# Nanobody design against a carbon monoxide dehydrogenase small subunit

A loop phenylalanine, with two valines nearby, is the landmark of this site on the aerobic-type carbon monoxide dehydrogenase small subunit CoxS/CutS-like protein. All structures and binding outcomes here are computed, and none is measured.

Target sequence: MKKLVEIKVNGETHEILIEPWWSLARALREQLGLTGTKISCETGDCGACTVLIDGKAVKSCLFPAMKARGREIMTIEGISSNKKGELHPLQQAFVEHFAVQCGYCTPGMIMTAKALLDENPKPTEEQVKEYLCGNLCRCTGYTKIIEAVLAAADKM

Starting nanobody: QVQLVESGGGLVQAGGSLRLSCTASGRTDSILLIAWFRQAPGKERDRVSAIDWKKGTTWYHDSVKGRFTISRDNAKNTVYLQMNSLKPEDTAVYYCAAAGLHYHDYYLEYGYWGQGTQVTVSS

In silico complex, binder last:
């Protein structure tokens, strides 16, 4: 039996119908149509599903949707809340540094990087590498992604 | 929506040249990046080259640097891939793809793809 749950996503309160065993990633995609949150491994290995919960990077495929009640959730769709059509500095840097490769890993990488930069606005390259190690990108290595994150930090 | 149409593929001898074209139509103002991908039989799809739609800066995979050139004709909404000094290992289906804004969601992915054009390089 589905349960009615109230969650706050990207600054807006939503009432959604979920099964008790649904992941947050599934709820975001199926009930709210927020498909920027990607589902791949569902084991915590790849990080494609990363969202922010109360400002912290969380692998949403392993987070129960029921436990999202009372939490602030941000997905990639909400990262540039200021104006439609404008890119967040992280998104802009990913374009400029050609860090958008196949694109599947990009939303999770950007959300992880946002959590890092909110916590540590001027990270070292080593700190960026360490923070991103939970997000996999199969298309190429991390060099362009690390460059993009460091460039975005300089603009923020 | 953005629609992409490739052309220019074919059969060529090793050492030869081909020029691929990718013409974009529809909401081309939403495009941020155009890239060429290639996929050989039984292999994964790889990014070969990319161009920043507004700035015109370019990127090349190491395997094609110095041989391939990506360019844009702004008046025609067309991106070209000039492929020189072709090798048998360049044989693949080549796809152009566009990354940009998707329904105001502001996440970056290659969401628009052409149908592909075959390039065959004989030895």
């Amino acid at each position: 039996m589905k349960k009615l749950v109230e969650i706050k996503v990207n600054g807006e309160t939503h009432e959604i119908l979920i099964e008790p065993w649904w992941s947050l990633a599934r709820a975001l995609r199926e009930q709210l149509g927020l498909t920027g949150t990607k589902i791949s491994c569902e084991t915590g290995d790849c990080g494609a599903c990363t969202v922010l919960i109360d400002g912290k990077a969380v692998k949403s495929c392993l987070f129960p949707a029921m436990k999202a009640r009372g939490r602030e959730i941000m997905t990639i769709e909400g990262i540039s809340s200021n104006k439609k059509g404008e890119l967040h500095p992280l998104q802009q840097a990913f374009v400029e540094h050609f860090a958008v490769q196949c694109g599947y890993c990009t939303p999770g990488m950007i959300m992880t990087a946002k959590a890092l930069l909110d916590e540590n606005p001027k990270p070292t390259e080593e700190q960026v590498k360490e923070y991103l190690c939970g997000n996999l990108c199969r298309c190429t290595g991390y060099t362009k992604i690390i460059e993009a994150v460091l460039a975005a930090a300089d603009k923020m | 929506q953005v629609q992409l149409v490739e052309s220019g593929g074919g059969l060529v001898q090793a050492g030869g040249s081909l020029r691929l074209s990718c013409t974009a139509s529809g909401r081309t103002d939403s495009i941020l990046l155009i890239a060429w991908f290639r996929q050989a039989p039984g292999k994964e799809r790889d990014r070969v080259s990319a161009i920043d739609w507004k700035k015109g800066t370019t990127w090349y995979h190491d395997s094609v640097k110095g041989r391939f050139t990506i360019s844009r004709d702004n008046a025609k909404n067309t991106v070209y891939l000039q492929m020189n000094s072709l090798k048998p290992e360049d044989t693949a289906v080549y796809y152009c793809a566009a990354a940009g804004l998707h329904y105001h969601d502001y996440y970056l992915e290659y969401g628009y793809w052409g149908q592909g054009t075959q390039v065959t390089v004989s030895s």

Numbering is sequential along each chain and follows no antibody scheme. At the start, the binder's Leu33, Ala50, Thr57 and Trp59 surround target Phe98, while its third binding loop, CDR3, reaches target Thr35, Lys38 and Glu77.

## 1. His104Asn and Asp105Asn

Put simply, His104Asn with Asp105Asn is predicted to make the starting binder stick more tightly, and both are carried forward. In CDR3, Asp105 holds a negative charge near target Glu77. Neutral Asn105 rests against that glutamate and hydrogen-bonds to target Thr35 and the Gly33 backbone. Position 104 has no lasting contact either way, so relief of repulsion is the likelier explanation, though neither replacement is tested alone.

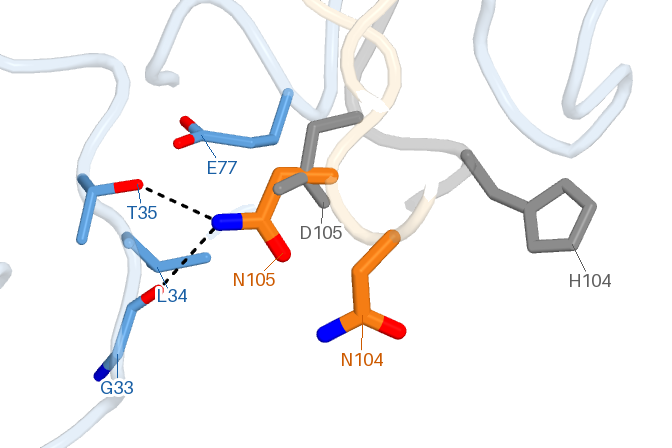
Asp105Asn and His104Asn near target Gly33, Thr35 and Glu77, with old side chains gray, new ones orange and target residues blue. The close-ups each come from a single predicted structure, whose polar contacts are dashed; the description keeps to bonds found in a majority of the models.

## 2. Ala50Lys, Asp52Ser and Tyr107Asn

The Ala50Lys, Asp52Ser and Tyr107Asn mutant looks like a large setback in the predictions and is dropped. It cannot be placed reliably on the target. Beforehand, binder Ala50 touches target Phe98, Asp52 grazes it, and Tyr107 hydrogen-bonds to target Thr35 and Lys38. Crowding the phenylalanine with a charge or removing the tyrosine ring could each be responsible.

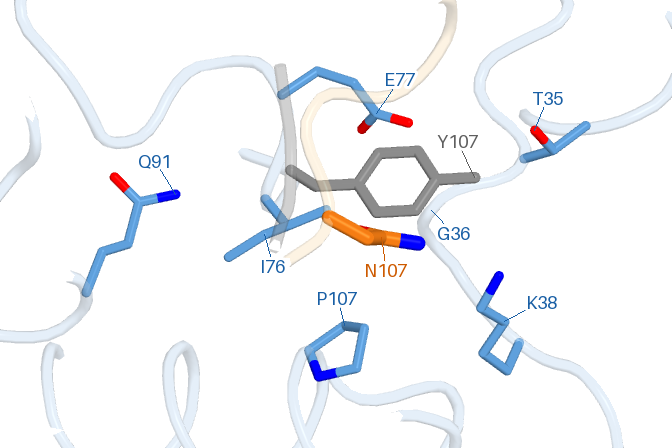
Tyr107Asn among target Thr35, Gly36, Lys38, Ile76 and Glu77.

## 3. Asp52Asn and Lys54Ser

With the best design so far as the baseline, Asp52Asn plus Lys54Ser raises predicted affinity, and both are kept. In CDR2, position 52 only brushes target Val95 and Phe98 before and after, and position 54 has no stable partner. A neutral amide may suit those hydrophobic neighbors better, but the contacts do not explain the gain.

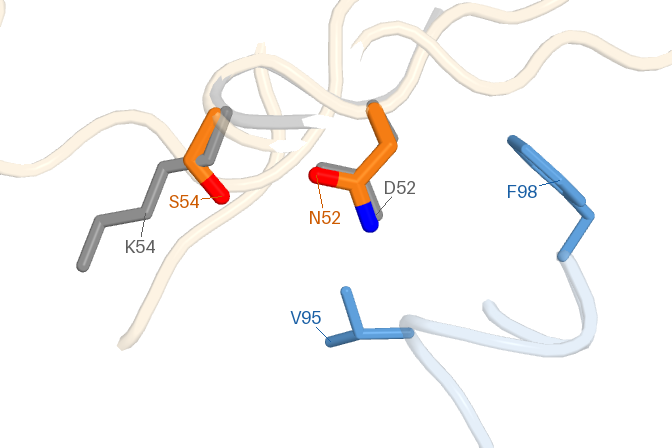
Asp52Asn and Lys54Ser with target Val95 and Phe98.

## 4. Leu33Lys, Lys55Arg and Glu109Gly

Judged against the best design so far, Leu33Lys, Lys55Arg and Glu109Gly confer greatly diminished predicted binding and are discarded. No trustworthy complex emerges. Binder Leu33, in CDR1, had covered target Val95, Phe98 and Val100, an oily patch probably unsuited to lysine. The other replacements alter residues that formed salt bridges with target Glu96 and Lys38.

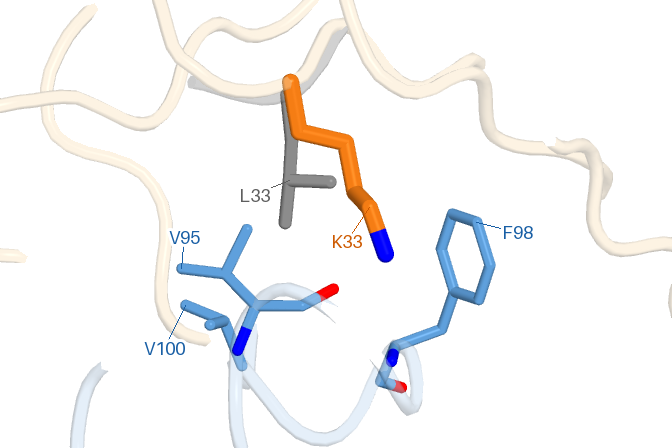
Leu33Lys beside target Val95, Phe98 and Val100, with the variant superimposed on the earlier design's pose.

## 5. Leu33Met and Gly100Val

Leu33Met with Gly100Val is predicted to make the binder stick much less tightly, so the pair is dropped. Met33 keeps leucine's contacts with target Val95 and Phe98 but misses target Val100. The binder's own position 100 makes no steady contact in either form. Hydrogen bonds to target Thr35 and Lys38 also disappear, suggesting that CDR3 shifts.

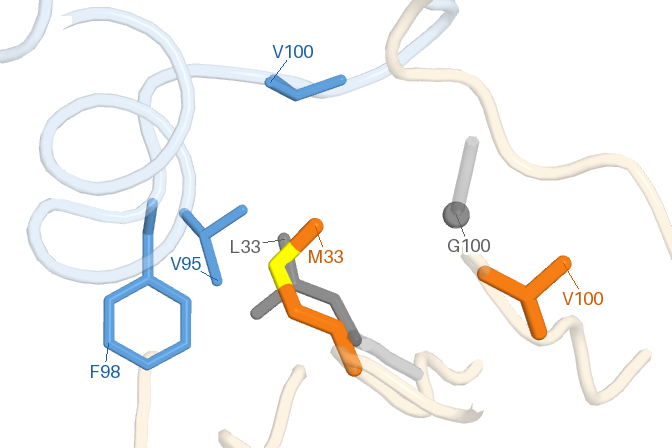
Leu33Met and Gly100Val with target Val95, Phe98 and Val100.

## 6. Leu33Met and Ala99Leu

The Leu33Met and Ala99Leu mutant looks like a wash in the predictions and is not adopted. Met33 again misses target Val100, but binder Leu99 packs against that valine, which alanine scarcely reached. One contact may offset the other. Meanwhile, binder Asn105 trades its hydrogen bond to target Thr35 for one to Glu77, and binder Glu109 loses its salt bridge.

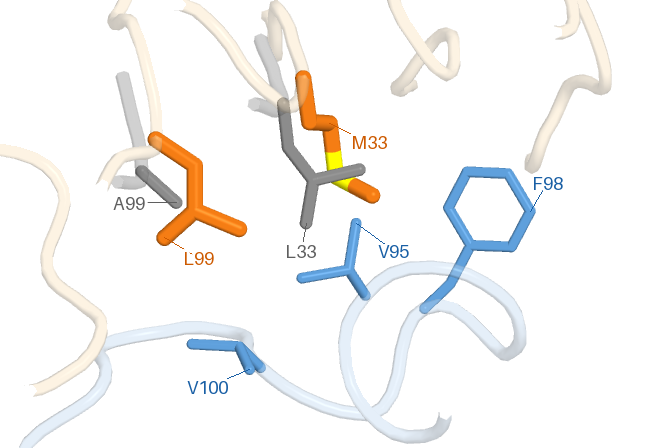
Leu33Met and Ala99Leu with target Val95, Phe98 and Val100.

## 7. Asn52Ser and Tyr106Leu

Relative to the best design so far, Asn52Ser plus Tyr106Leu sharply lowers predicted affinity, and neither is kept. The variant has no dependable binding position. Binder Tyr106 had lain against target Lys84 and Gly85, with a backbone hydrogen bond to Gln91, whereas Asn52 hardly met the target. Losing the broad ring is a plausible cause, though serine may contribute.

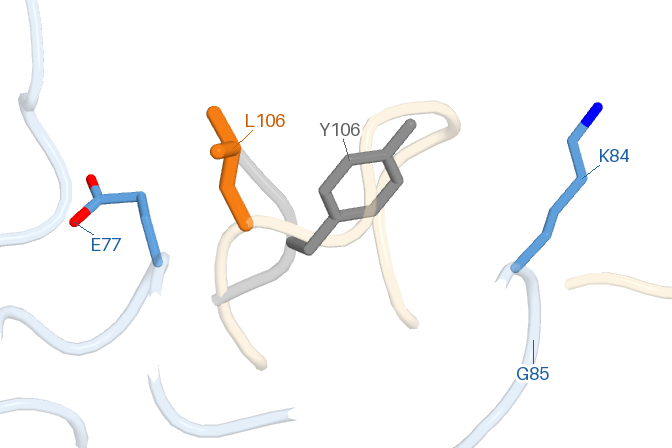
Tyr106Leu near target Glu77, Lys84 and Gly85.

## 8. Lys55Ile, Asn105Leu and Tyr106Phe

Against the best design so far, Lys55Ile, Asn105Leu and Tyr106Phe confer much weaker computed binding and are set aside. Ile55 gives up the salt bridge to target Glu96. Leu105 loses the hydrogen bonds to target Gly33 and Thr35, merely skimming Gly85 and Leu87. Phe106 retains the backbone bond but moves from target Lys84 and Gly85 to Glu77. Stripping polar groups from these positions probably costs more than the new packing returns.

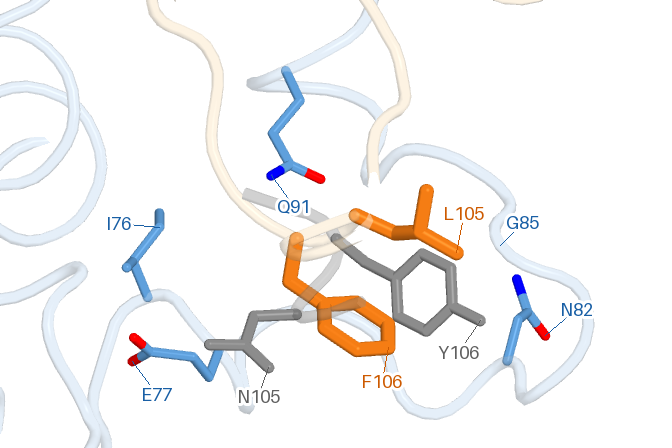
Asn105Leu and Tyr106Phe near target Glu77, Gly85 and Gln91, with the old binder superimposed on the new pose.

## 9. Leu108Ala and Glu109Phe

Put simply, Leu108Ala with Glu109Phe is expected to loosen the binder's grip greatly, and both are rejected. The modelled placement is too uncertain to read contacts from. Binder Leu108 had packed against target Gln91 and Val95, and Glu109 had paired with target Lys38. Alanine likely leaves a cavity, and phenylalanine cannot form a salt bridge.

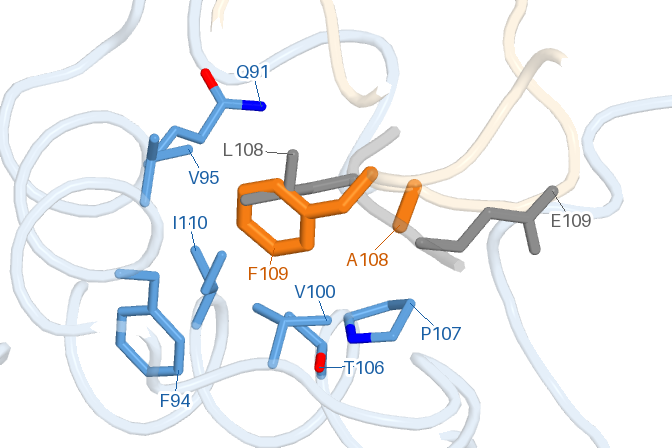
Leu108Ala and Glu109Phe with target Gln91, Phe94, Val95 and Val100.

## 10. Ile51Ala, Thr58Phe and Leu101Gln

As modelled, the Ile51Ala, Thr58Phe and Leu101Gln mutant looks like a long stride backward and is dropped. Binder positions 51 and 58 only graze target Phe98 before and after. At binder position 101, glutamine keeps contact with target Leu87 but loses Gly85. Hydrogen bonds to target Gly33, Thr35 and Lys38 vanish too, so the disturbance seems to extend along CDR3.

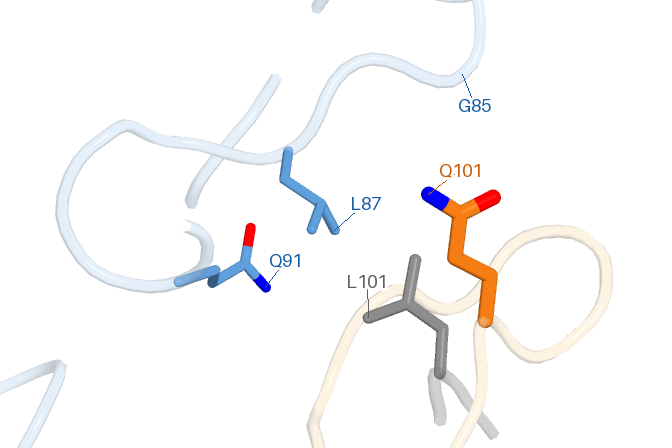
Leu101Gln beside target Gly85, Leu87 and Gln91.

## 11. Asn52Asp and Asn105Asp

With the best design so far as the baseline, Asn52Asp plus Asn105Asp lowers predicted affinity steeply, so the asparagines stay. Position 52 remains at the fringe of the interface. Asp105 loses the hydrogen bonds to target Gly33 and Thr35 and again faces Glu77 with a like charge, while binder Tyr107 loses its bond to target Lys38. This fits the repulsion inferred in step 1.

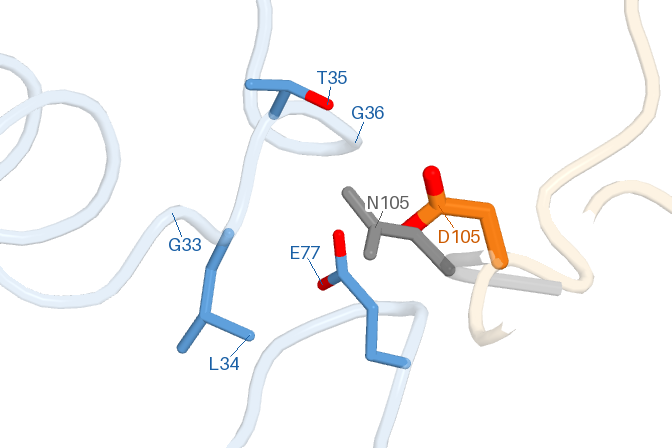
Asn105Asp near target Gly33, Thr35 and Glu77.

## 12. Ala50Leu, Asn52Arg and Tyr106Gly

Judged against the best design so far, Ala50Leu, Asn52Arg and Tyr106Gly confer far poorer predicted binding and are discarded. No credible docked arrangement remains. Larger side chains at binder positions 50 and 52 may crowd target Phe98, while glycine removes the ring that met target Lys84 and Gly85 and may slacken CDR3.

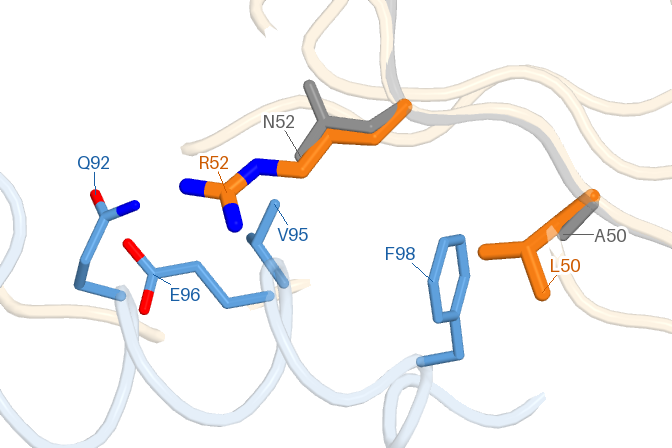
Asn52Arg and Ala50Leu near target Val95, Glu96 and Phe98, with the variant superimposed on the earlier design's pose.

## 13. Ala99Leu, Gly100Val and Tyr103Pro

Ala99Leu, Gly100Val and Tyr103Pro are predicted to make the binder stick more tightly, and all are carried forward. Leu99 turns a glancing contact with target Val100 into packing, as binder Leu33 lets go of that valine. Binder Asn105 again swaps target Thr35 for Glu77 as a hydrogen-bond partner. Binder positions 100 and 103 still have no steady contact. Valine and proline may stiffen the loop, but no single replacement can take the credit.

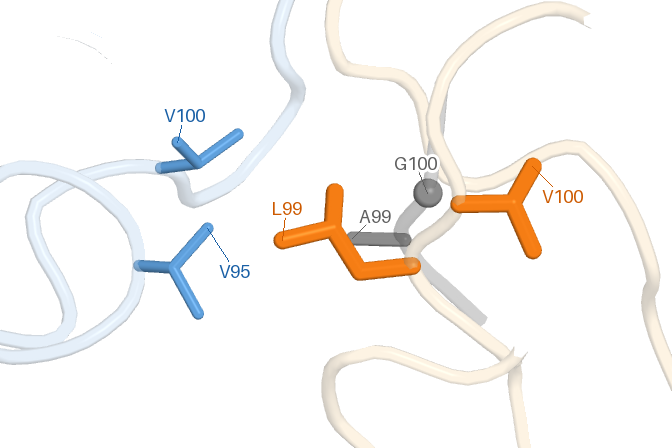
Ala99Leu and Gly100Val with target Val95 and Val100.

## 14. Asn105Asp and Leu108Ser

The Asn105Asp and Leu108Ser mutant looks like a major loss in computed binding and is dropped. Asp105 gives up the hydrogen bonds to target Gly33 and Glu77 and finds no stable substitute. Small, polar Ser108 touches target Thr106 instead of Gln91 and Val95. Polar and hydrophobic anchoring appear to suffer together.

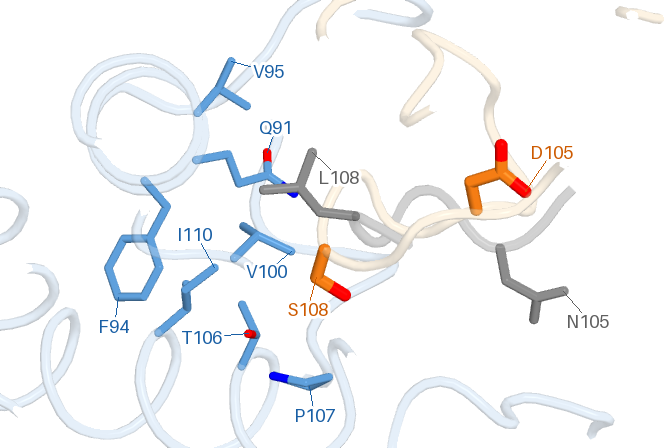
Leu108Ser and Asn105Asp with target Gln91, Val95 and Thr106.

## 15. Thr57Asn, Asn105Asp and Glu109Ala

Compared with the best design so far, Thr57Asn, Asn105Asp and Glu109Ala lower predicted affinity and are not kept. Asn57 meets target Phe98 as threonine did, and position 109 now lacks a steady contact with either side chain. Asp105 exchanges hydrogen bonds for a like charge beside target Glu77, making it the likeliest cause.

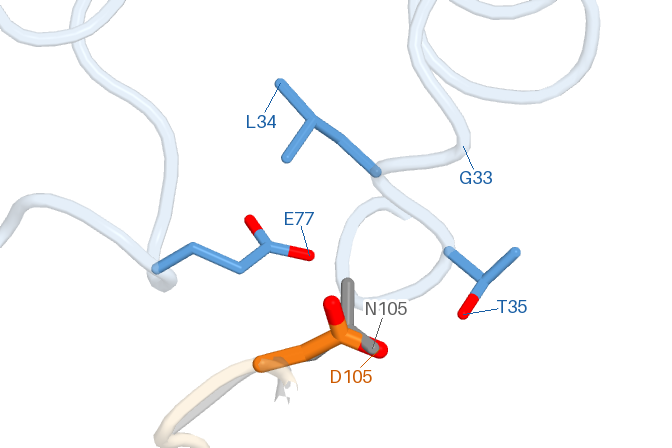
Asn105Asp beside target Gly33, Leu34, Thr35 and Glu77.

## The resulting design

The best design overall comes from step 13 and is predicted to bind far better than the start, with a confidently modelled interface. It carries Asp52Asn, Lys54Ser, Ala99Leu, Gly100Val, Tyr103Pro, His104Asn and Asp105Asn.

Final sequence: QVQLVESGGGLVQAGGSLRLSCTASGRTDSILLIAWFRQAPGKERDRVSAINWSKGTTWYHDSVKGRFTISRDNAKNTVYLQMNSLKPEDTAVYYCAALVLHPNNYYLEYGYWGQGTQVTVSS

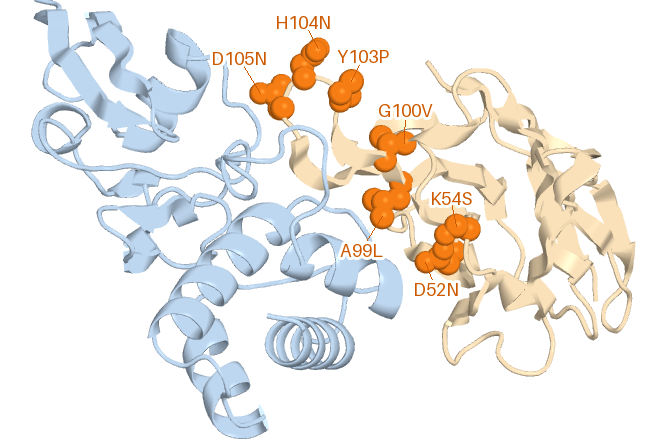
The final complex, with the target pale blue, the binder pale orange and side chains that differ from the start as orange spheres.

## What this target wants

The predictions favor hydrophobic cover over target Val95, Phe98 and Val100, supplied by binder leucines at 32, 33, 99 and 108, together with Trp59, Thr57 and a small Ala50. Binder Arg47 and Tyr110, never varied, add hydrogen bonds to the target backbone there. Nearby, binder Lys55 pairs with target Glu96, and Leu101 and Tyr106 lie against target Gly85.

Beside target Glu77, the favored residue at binder position 105 is asparagine, which is neutral and can donate hydrogen bonds. Binder Tyr107 offers both a ring for packing and a hydrogen bond to target Lys38, whose loss accompanies several large predicted declines.

Because replacements come in groups, the warnings are inferences. The predictions favor avoiding an acidic or purely hydrophobic side chain at 105, a charge at 33, bulk at 50, smaller residues at 108, and loss of the tyrosines at 106 and 107.